User: How does this nanobody sit on its target, a bacterial phosphotyrosine protein phosphatase I domain-containing protein?

Starting design: DVQLVESGGGLVQPGGSLRLSCVASGFNFSLYLVGWVRQAPGKGLEWVSYITTVGRTYYADSVEGRFAISRDNAKNTLYLQMNRLKPEDTAVYYCAKEYPNDSDPVEFIIEIAGQGTQVTVSS

Target: MTRPLRVVFVCAQNKLRSPTAEAVFRTMDGWEVTSAGTNRDAITPVSRDLLEWADVAVCMEKRHRDVLRQQFRGALPDERLVTLGIPDDYEFMDAALVALLERLVPWRLDGVTPRMDA

Folding the sequences together gives this model.
């Protein structure tokens, strides 16, 4: 295997859930992580360049994945858009949110590999 | 097939130390939470410790400060360093794999596949 898996965590505002996921997995061996938001006023808005960089987008909710699919068609294949189902009920680094992410994210990414063109 | 092979148990005096090992196969070890549970004679399973994929550690109150969990992802191996052992630590110790319930991801499943390793702390 060659390069790290490039993971982008996505929520709406990029203030609470996706930055928590980025912080939790910053030291994950074999992963390169970042985060972004689907709203135009997010701290780091999702861009086509970001999705083309990524091997997988990990969305907190289905509605975030739907935005990526609709607004950035062709940037990442549908099978590389993952949804966790984590609602907007958590503050940044909330212990309950951290515990969910620690269990859900690696499990959801089992079998996901870097794209060949990257 | 998931396999978890525990070793390192034995008979020690109170205050002694043991290091348990668990060699895992049949799944991508580095992507799962792994930990230790134990079963004392005549009792149910008791959670002892787990370690996350990024190395964060969690301990039951009864062992915190005395036990240290670690993992070596390159060797697919989980460890438990047990210090200042007490008679109350006497149990069969099992390595466990943890993952979310696919039907309810806030709930998680603890999978035990090994025979365990006996730890006996006695004068």
């Amino acid at each position: 295997m060659t390069r790290p898996l490039r993971v982008v965590f996505v929520c709406a505002q990029n203030k609470l859930r996706s930055p928590t996921a980025e912080a939790v997995f910053r030291t994950m061996d074999g992963w390169e992580v970042t985060s972004a938001g689907t709203n135009r006023d997010a701290i780091t808005p999702v861009s086509r360049d970001l999705l083309e960089w990524a091997d997988v987008a990990v969305c907190m909710e289905k509605r975030h994945r739907d935005v990526l699919r609709q607004q950035f068609r062709g940037a990442l294949p549908d099978e590389r858009l993952v949804t966790l189902g984590i609602p907007d009920d958590y503050e940044f680094m909330d212990a309950a949110l951290v515990a969910l992410l620690e269990r859900l994210v690696p499990w959801r990414l089992d079998g996901v590999t870097p794209r060949m063109d990257a | 097939d998931v396999q978890l092979v525990e070793s390192g148990g034995g008979l020690v005096q109170p205050g002694g130390s043991l290091r348990l090992s668990c060699v895992a196969s049949g799944f991508n070890f580095s992507l799962y939470l792994v930990g230790w549970v134990r079963q004392a004679p005549g009792k149910g399973l008791e959670w002892v410790s787990y370690i996350t994929t990024v190395g964060r550690t969690y301990y039951a109150d009864s062992v915190e400060g005395r036990f240290a969990i670690s993992r070596d992802n390159a060797k697919n191996t989980l460890y438990l360093q047990m210090n200042r052992l007490k008679p109350e630590d006497t149990a069969v110790y099992y390595c466990a794999k943890e993952y979310p319930n696919d039907s309810d991801p806030v709930e998680f499943i603890i999978e035990i596949a090994g025979q365990g390793t006996q730890v006996t702390v006695s004068s």

Model: It lies against the target helix that carries E102, R103, P106 and W107. Binder T52, R56 and Y58 meet target E102, while binder L33, Y50, E98, P100 and F108 surround target R103. Binder Y32, P100 and D102 cover target W107, binder L31 and Y32 reach target D110, and binder T53 and V54 rest by target M28. Numbering is sequential along each chain and follows no antibody scheme. All structures and binding effects here are computed predictions, with no experimental measurement behind them.

User: Binder P105 only grazes target L100 and L104. Would the P105E mutant be predicted to bind less well than the starting design?

Model: Yes, less well. The glutamate finds no lasting partner, although binder Y99 now meets target W107. A charge is probably a poor match for these leucines. The starting sequence remains the working design, the one on which each mutant is built.

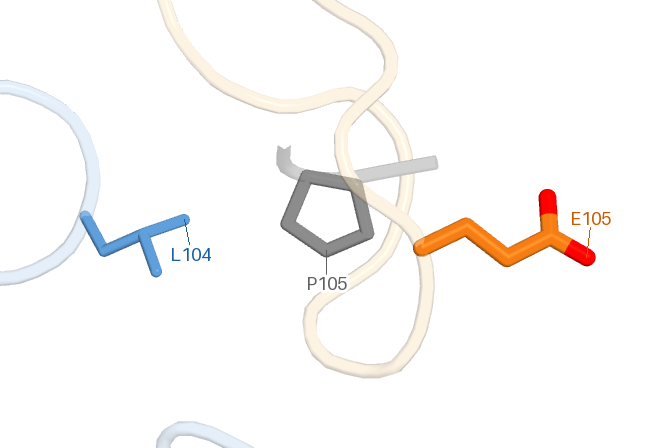
Binder P105E beside target L104, with the old side chain gray, the new one orange and the target residue blue. Throughout, dashed lines are the polar contacts of just the one model drawn; the text goes by what most predictions agree on, which may be fewer bonds.

User: Relative to the working design, is P105L, at the same lightly touching position, a tighter or a looser binder?

Model: Neither; predicted affinity is about the same. Leucine settles against target L104, but the contact seems to add too little to matter. P105 stays.

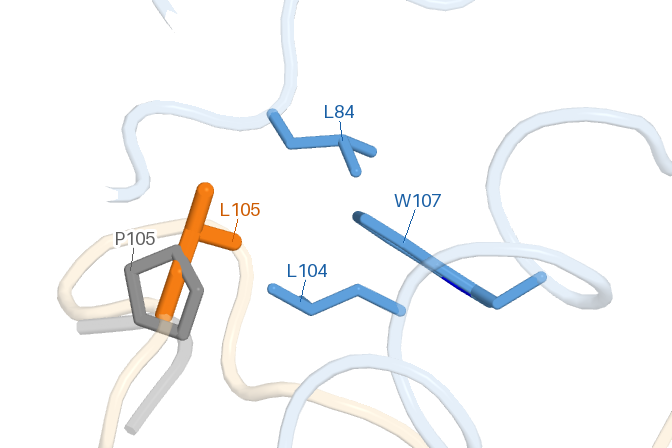
Binder P105L with target L84, L104 and W107.

User: Binder T52 rests against target E102. Does T52Y impair binding?

Model: Yes, predicted binding is severely impaired. The mutant cannot be placed reliably on the target, so there are no new contacts to interpret. The site may need threonine's compact, branched shape.

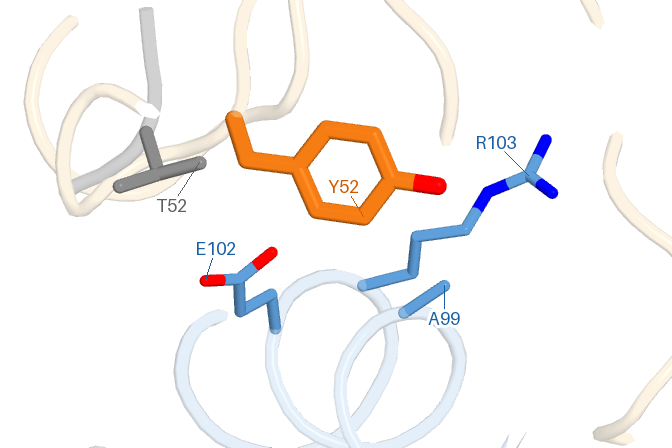
Binder T52Y with target A99, E102 and R103.

User: Binder N28 just brushes target D110. Would N28Y bind less well than the working design?

Model: Yes, it is predicted to bind far less well. Its position on the target is uncertain too, which leaves the cause open. Possibly the ring cannot be accommodated beside target D110.

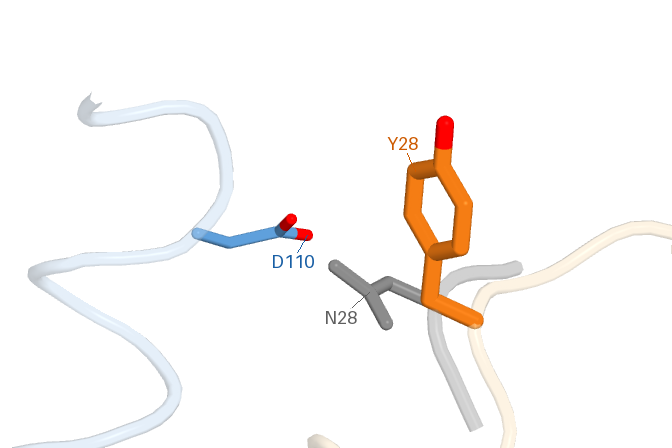
Binder N28Y with target D110.

User: Binder L31 lies against target P106 and D110. Is L31Y a tighter or a looser binder than the working design?

Model: Tighter, by prediction. Tyrosine keeps both contacts, reaches target L109, and both touches and hydrogen-bonds to target W31. Nearby, target D110 gains a hydrogen bond from binder N28 and closer contact with binder Y32. The ring probably fills this largely nonpolar patch more fully, with the hydroxyl anchoring its tip. L31Y joins the working design.

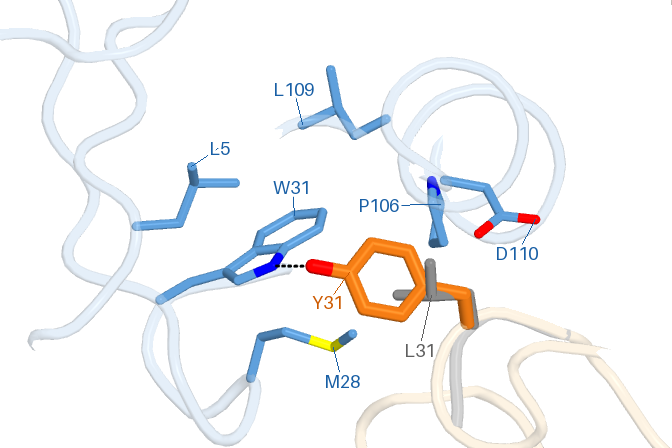
Binder L31Y among target L5, M28, W31, P106, L109 and D110.

User: Binder L33 leans on target R103. Does L33Q impair binding?

Model: Yes, modelled binding drops sharply. Glutamine hardly touches the arginine, and binder Y58 loses its hydrogen bond to target E102, though binder V54 now reaches that residue. Arginine has a hydrocarbon stem and a flat face, which leucine probably supports better than a polar amide does. L33 stays.

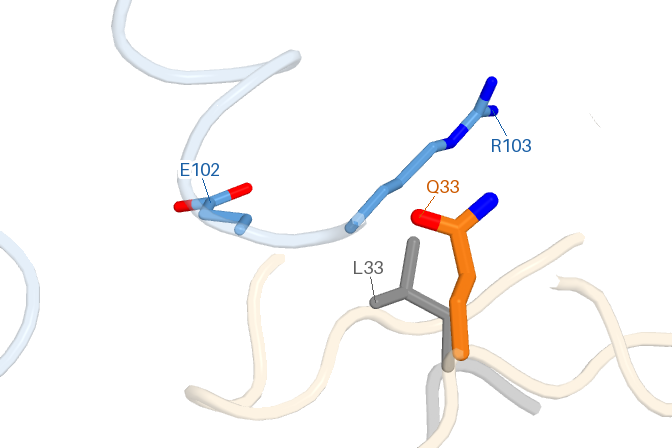
Binder L33Q with target E102 and R103.

User: Binder Y31 hydrogen-bonds to target W31 and touches it along with P106, L109 and D110. Would Y31F bind less well?

Model: Yes, less well in the prediction. Phenylalanine keeps target P106, L109 and D110 but loses both interactions with target W31. Since the two side chains differ only by the hydroxyl, that group appears to contribute beyond what the ring supplies. Tyrosine is kept.

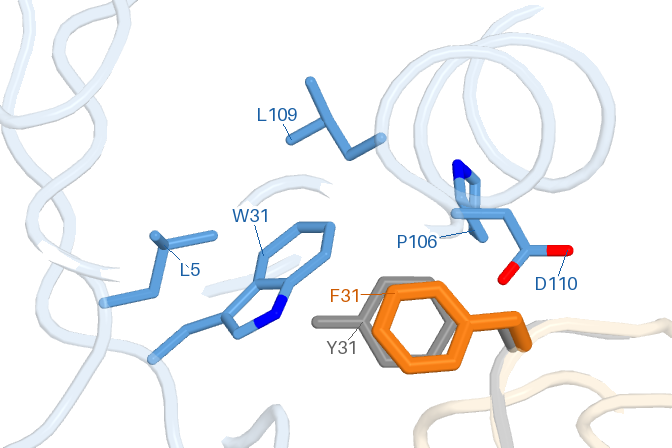
Binder Y31F among target L5, W31, P106, L109 and D110.

User: Binder V54 nestles against target F25 and M28. Relative to the working design, is V54F tighter or looser?

Model: Much looser, as computed. Phenylalanine keeps both partners and adds target E102, and binder Y99 meets target W107. However, the hydrogen bonds from binder N28 to target D110 and binder Y50 to target R103 disappear, as does binder T53's contact with target M28. The larger ring probably nudges its neighbours out of place, so valine stays.

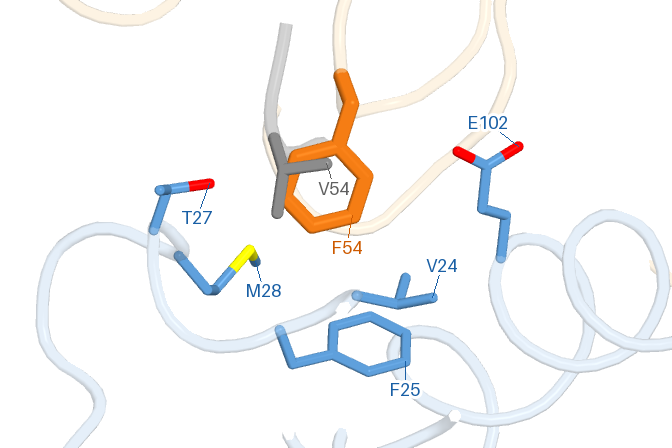
Binder V54F with target V24, F25, T27, M28 and E102.

User: Binder F108 lies against target R103. Does F108T impair binding?

Model: No, it improves predicted binding. Threonine scarcely touches target R103, which also loses its hydrogen bond with binder Y50 and its salt bridge with binder E98. In exchange, the arginine hydrogen-bonds to the backbone of binder P105, and binder Y99 meets target W107. Removing the ring may let this binder loop settle more comfortably, though the contacts alone do not show why the trade pays. The working design is now L31Y/F108T.

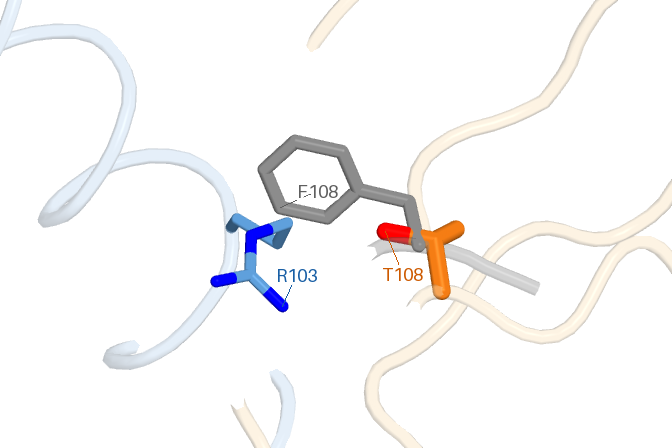
Binder F108T with target R103.

User: Binder P100 sits against target R103, L104 and W107. Would P100L bind less well than this working design?

Model: Yes, it is expected to bind far less well. Leucine touches the same residues, and binder Y50 and E98 regain their bonds to target R103, but the backbone bond from binder P105 is lost. Proline's rigid ring probably shapes the loop in a way leucine cannot.

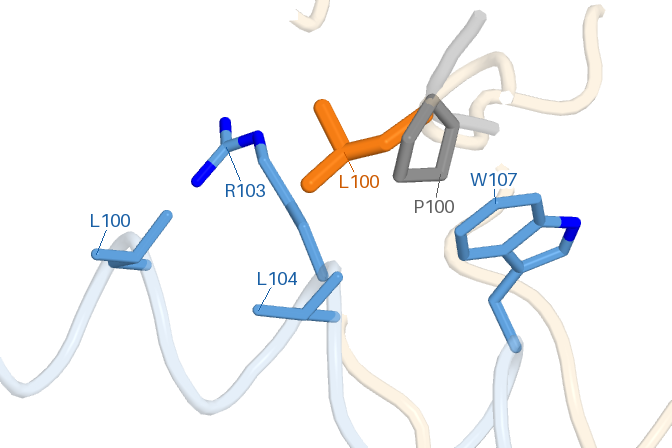
Binder P100L with target L100, R103, L104 and W107.

User: Is P100M, replacing that same proline, tighter or looser than the working design?

Model: Far looser, in the model. Methionine keeps proline's partners, and salt bridges form from binder E98 to target R103 and from binder D102 to target R108. Yet binder P105 again loses its backbone bond, suggesting that loop shape outweighs added charge pairs. P100 stays.

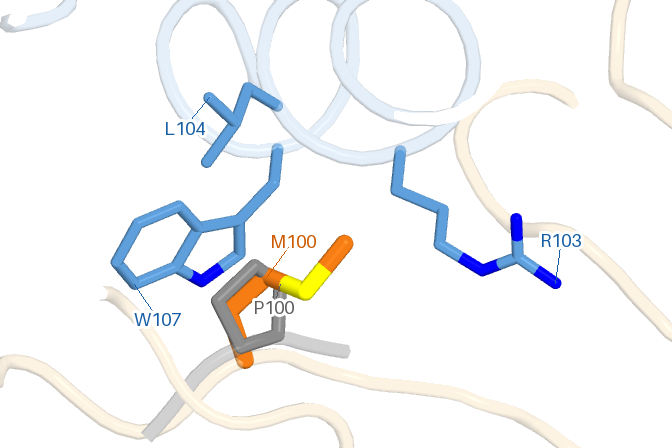
Binder P100M with target R103, L104 and W107.

User: Back at binder T52, which touches target E102, does T52N impair binding?

Model: Yes, the predicted loss is large, and no dependable bound arrangement emerges. Asparagine is close to threonine in size, so bulk alone cannot explain both mutations here. Threonine's particular shape may be what matters, and it is retained.

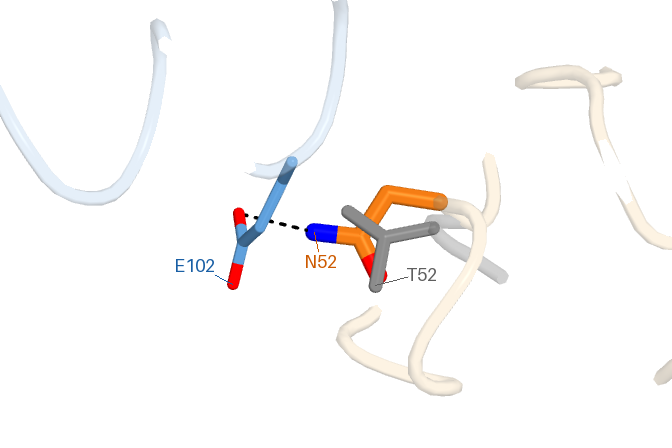
Binder T52N with target E102.

User: Binder E107 makes only glancing contact with target R103. Would E107P bind less well?

Model: Yes, far less well by prediction. Proline has no stable contact with the target, while binder V54 reaches target E102 and binder E98 pairs with target R103. These changes do not explain the loss. Proline may distort the loop, or the negative charge near the arginine may be missed. Binder E107 stays.

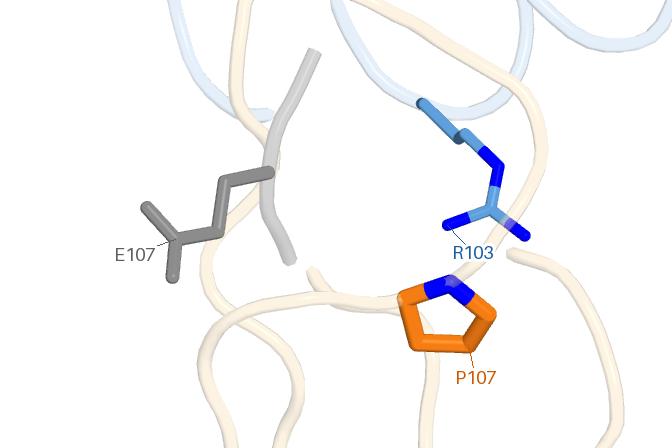
Binder E107P with target R103, the old binder laid onto the new pose.

User: Is V54N, replacing the binder valine against target F25 and M28, tighter or looser than the working design?

Model: Looser, as modelled. Asparagine hydrogen-bonds to the backbone of target V24 but gives up both nonpolar contacts. The new bond apparently does not repay that loss, so valine stays.

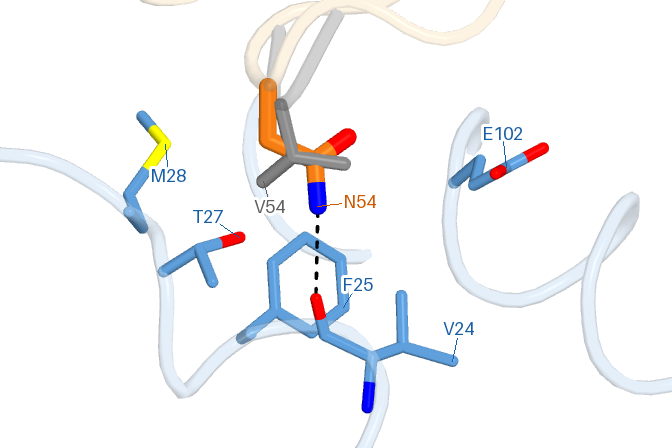
Binder V54N with target V24, F25, T27, M28 and E102.

User: Binder Y31 engages target W31, P106, L109 and D110. Does Y31R impair binding?

Model: Yes, computed binding is greatly impaired. Arginine only skims those residues and target M28 and W107. Target R103 returns to binder Y50 and loses the backbone bond with binder P105. Even with an aspartate nearby, a flexible charged chain seems a poor substitute for a ring in this patch. Tyrosine stays.

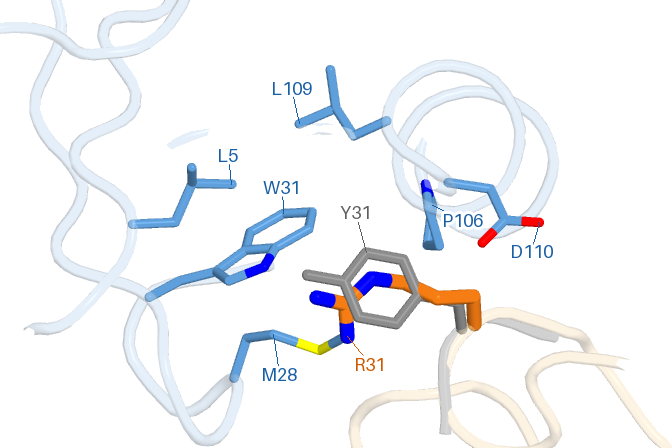
Binder Y31R among target L5, M28, W31, P106, L109 and D110.

User: In the working design, binder N28 hydrogen-bonds to target D110. Would N28D bind less well?

Model: Yes, much less well, according to the prediction. Aspartate puts a negative charge beside target D110, probably turning a hydrogen bond into repulsion. Binder P105 also loses its bond to target R103, while binder R56 picks up target V98. Asparagine stays.

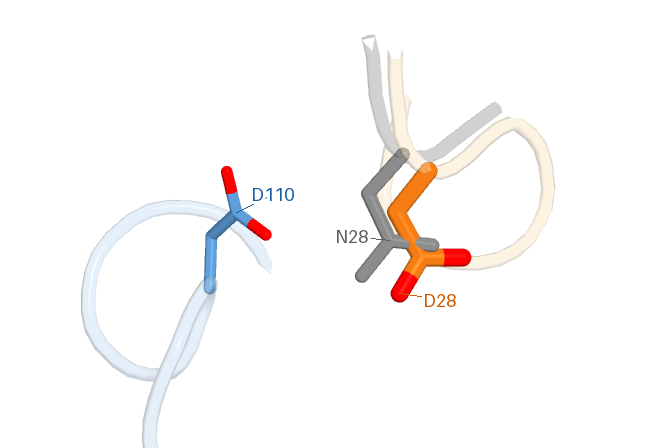
Binder N28D with target D110.

User: Is L33E, replacing the binder leucine against target R103, a tighter or a looser binder?

Model: It is predicted to be far looser, with no trustworthy placement on the target. Opposite charges might seem a good match, but together with L33Q this suggests that the position needs a nonpolar side chain. Leucine stays.

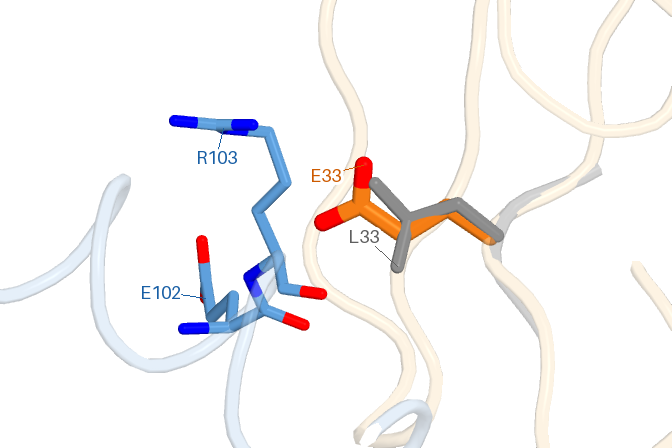
Binder L33E with target E102 and R103, the mutant laid onto the earlier design's pose.

User: Which design comes out best overall?

Model: L31Y/F108T, which has a confidently modelled interface and is predicted to bind far better than the starting design.

Its sequence is: DVQLVESGGGLVQPGGSLRLSCVASGFNFSYYLVGWVRQAPGKGLEWVSYITTVGRTYYADSVEGRFAISRDNAKNTLYLQMNRLKPEDTAVYYCAKEYPNDSDPVETIIEIAGQGTQVTVSS

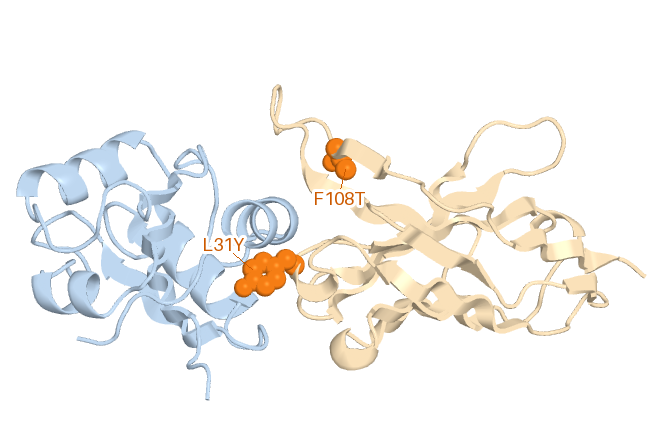
The whole final complex, with the target pale blue, the binder pale orange and the side chains changed by L31Y/F108T as orange spheres.

User: What does this target want from a binder?

Model: The predictions favor a close fit along the target from E102 to D110. At binder position 31 they favor tyrosine, whose ring covers target P106 and L109 while its hydroxyl reaches target W31. Target D110 is served by hydrogen-bond donors, binder N28 and Y32, and target E102 by binder T52, the positive R56 and the hydroxyl of Y58.

Modest nonpolar side chains suit binder 33, with leucine against target R103, and binder 54, with valine against target F25 and M28. In the long binder loop, the predictions favor proline at 100 and threonine over phenylalanine at 108. In that arrangement, binder Y99, P100 and D102 cover target W107, and the backbone of binder P105 holds target R103.

On the binder, they argue against negative charge at 28, 33 or 105, large rings at 28, 52 or 54, amides at 33, 52 or 54, arginine at 31 and proline at 107. They also give little reason to chase an extra contact or salt bridge when it disturbs the fit around it.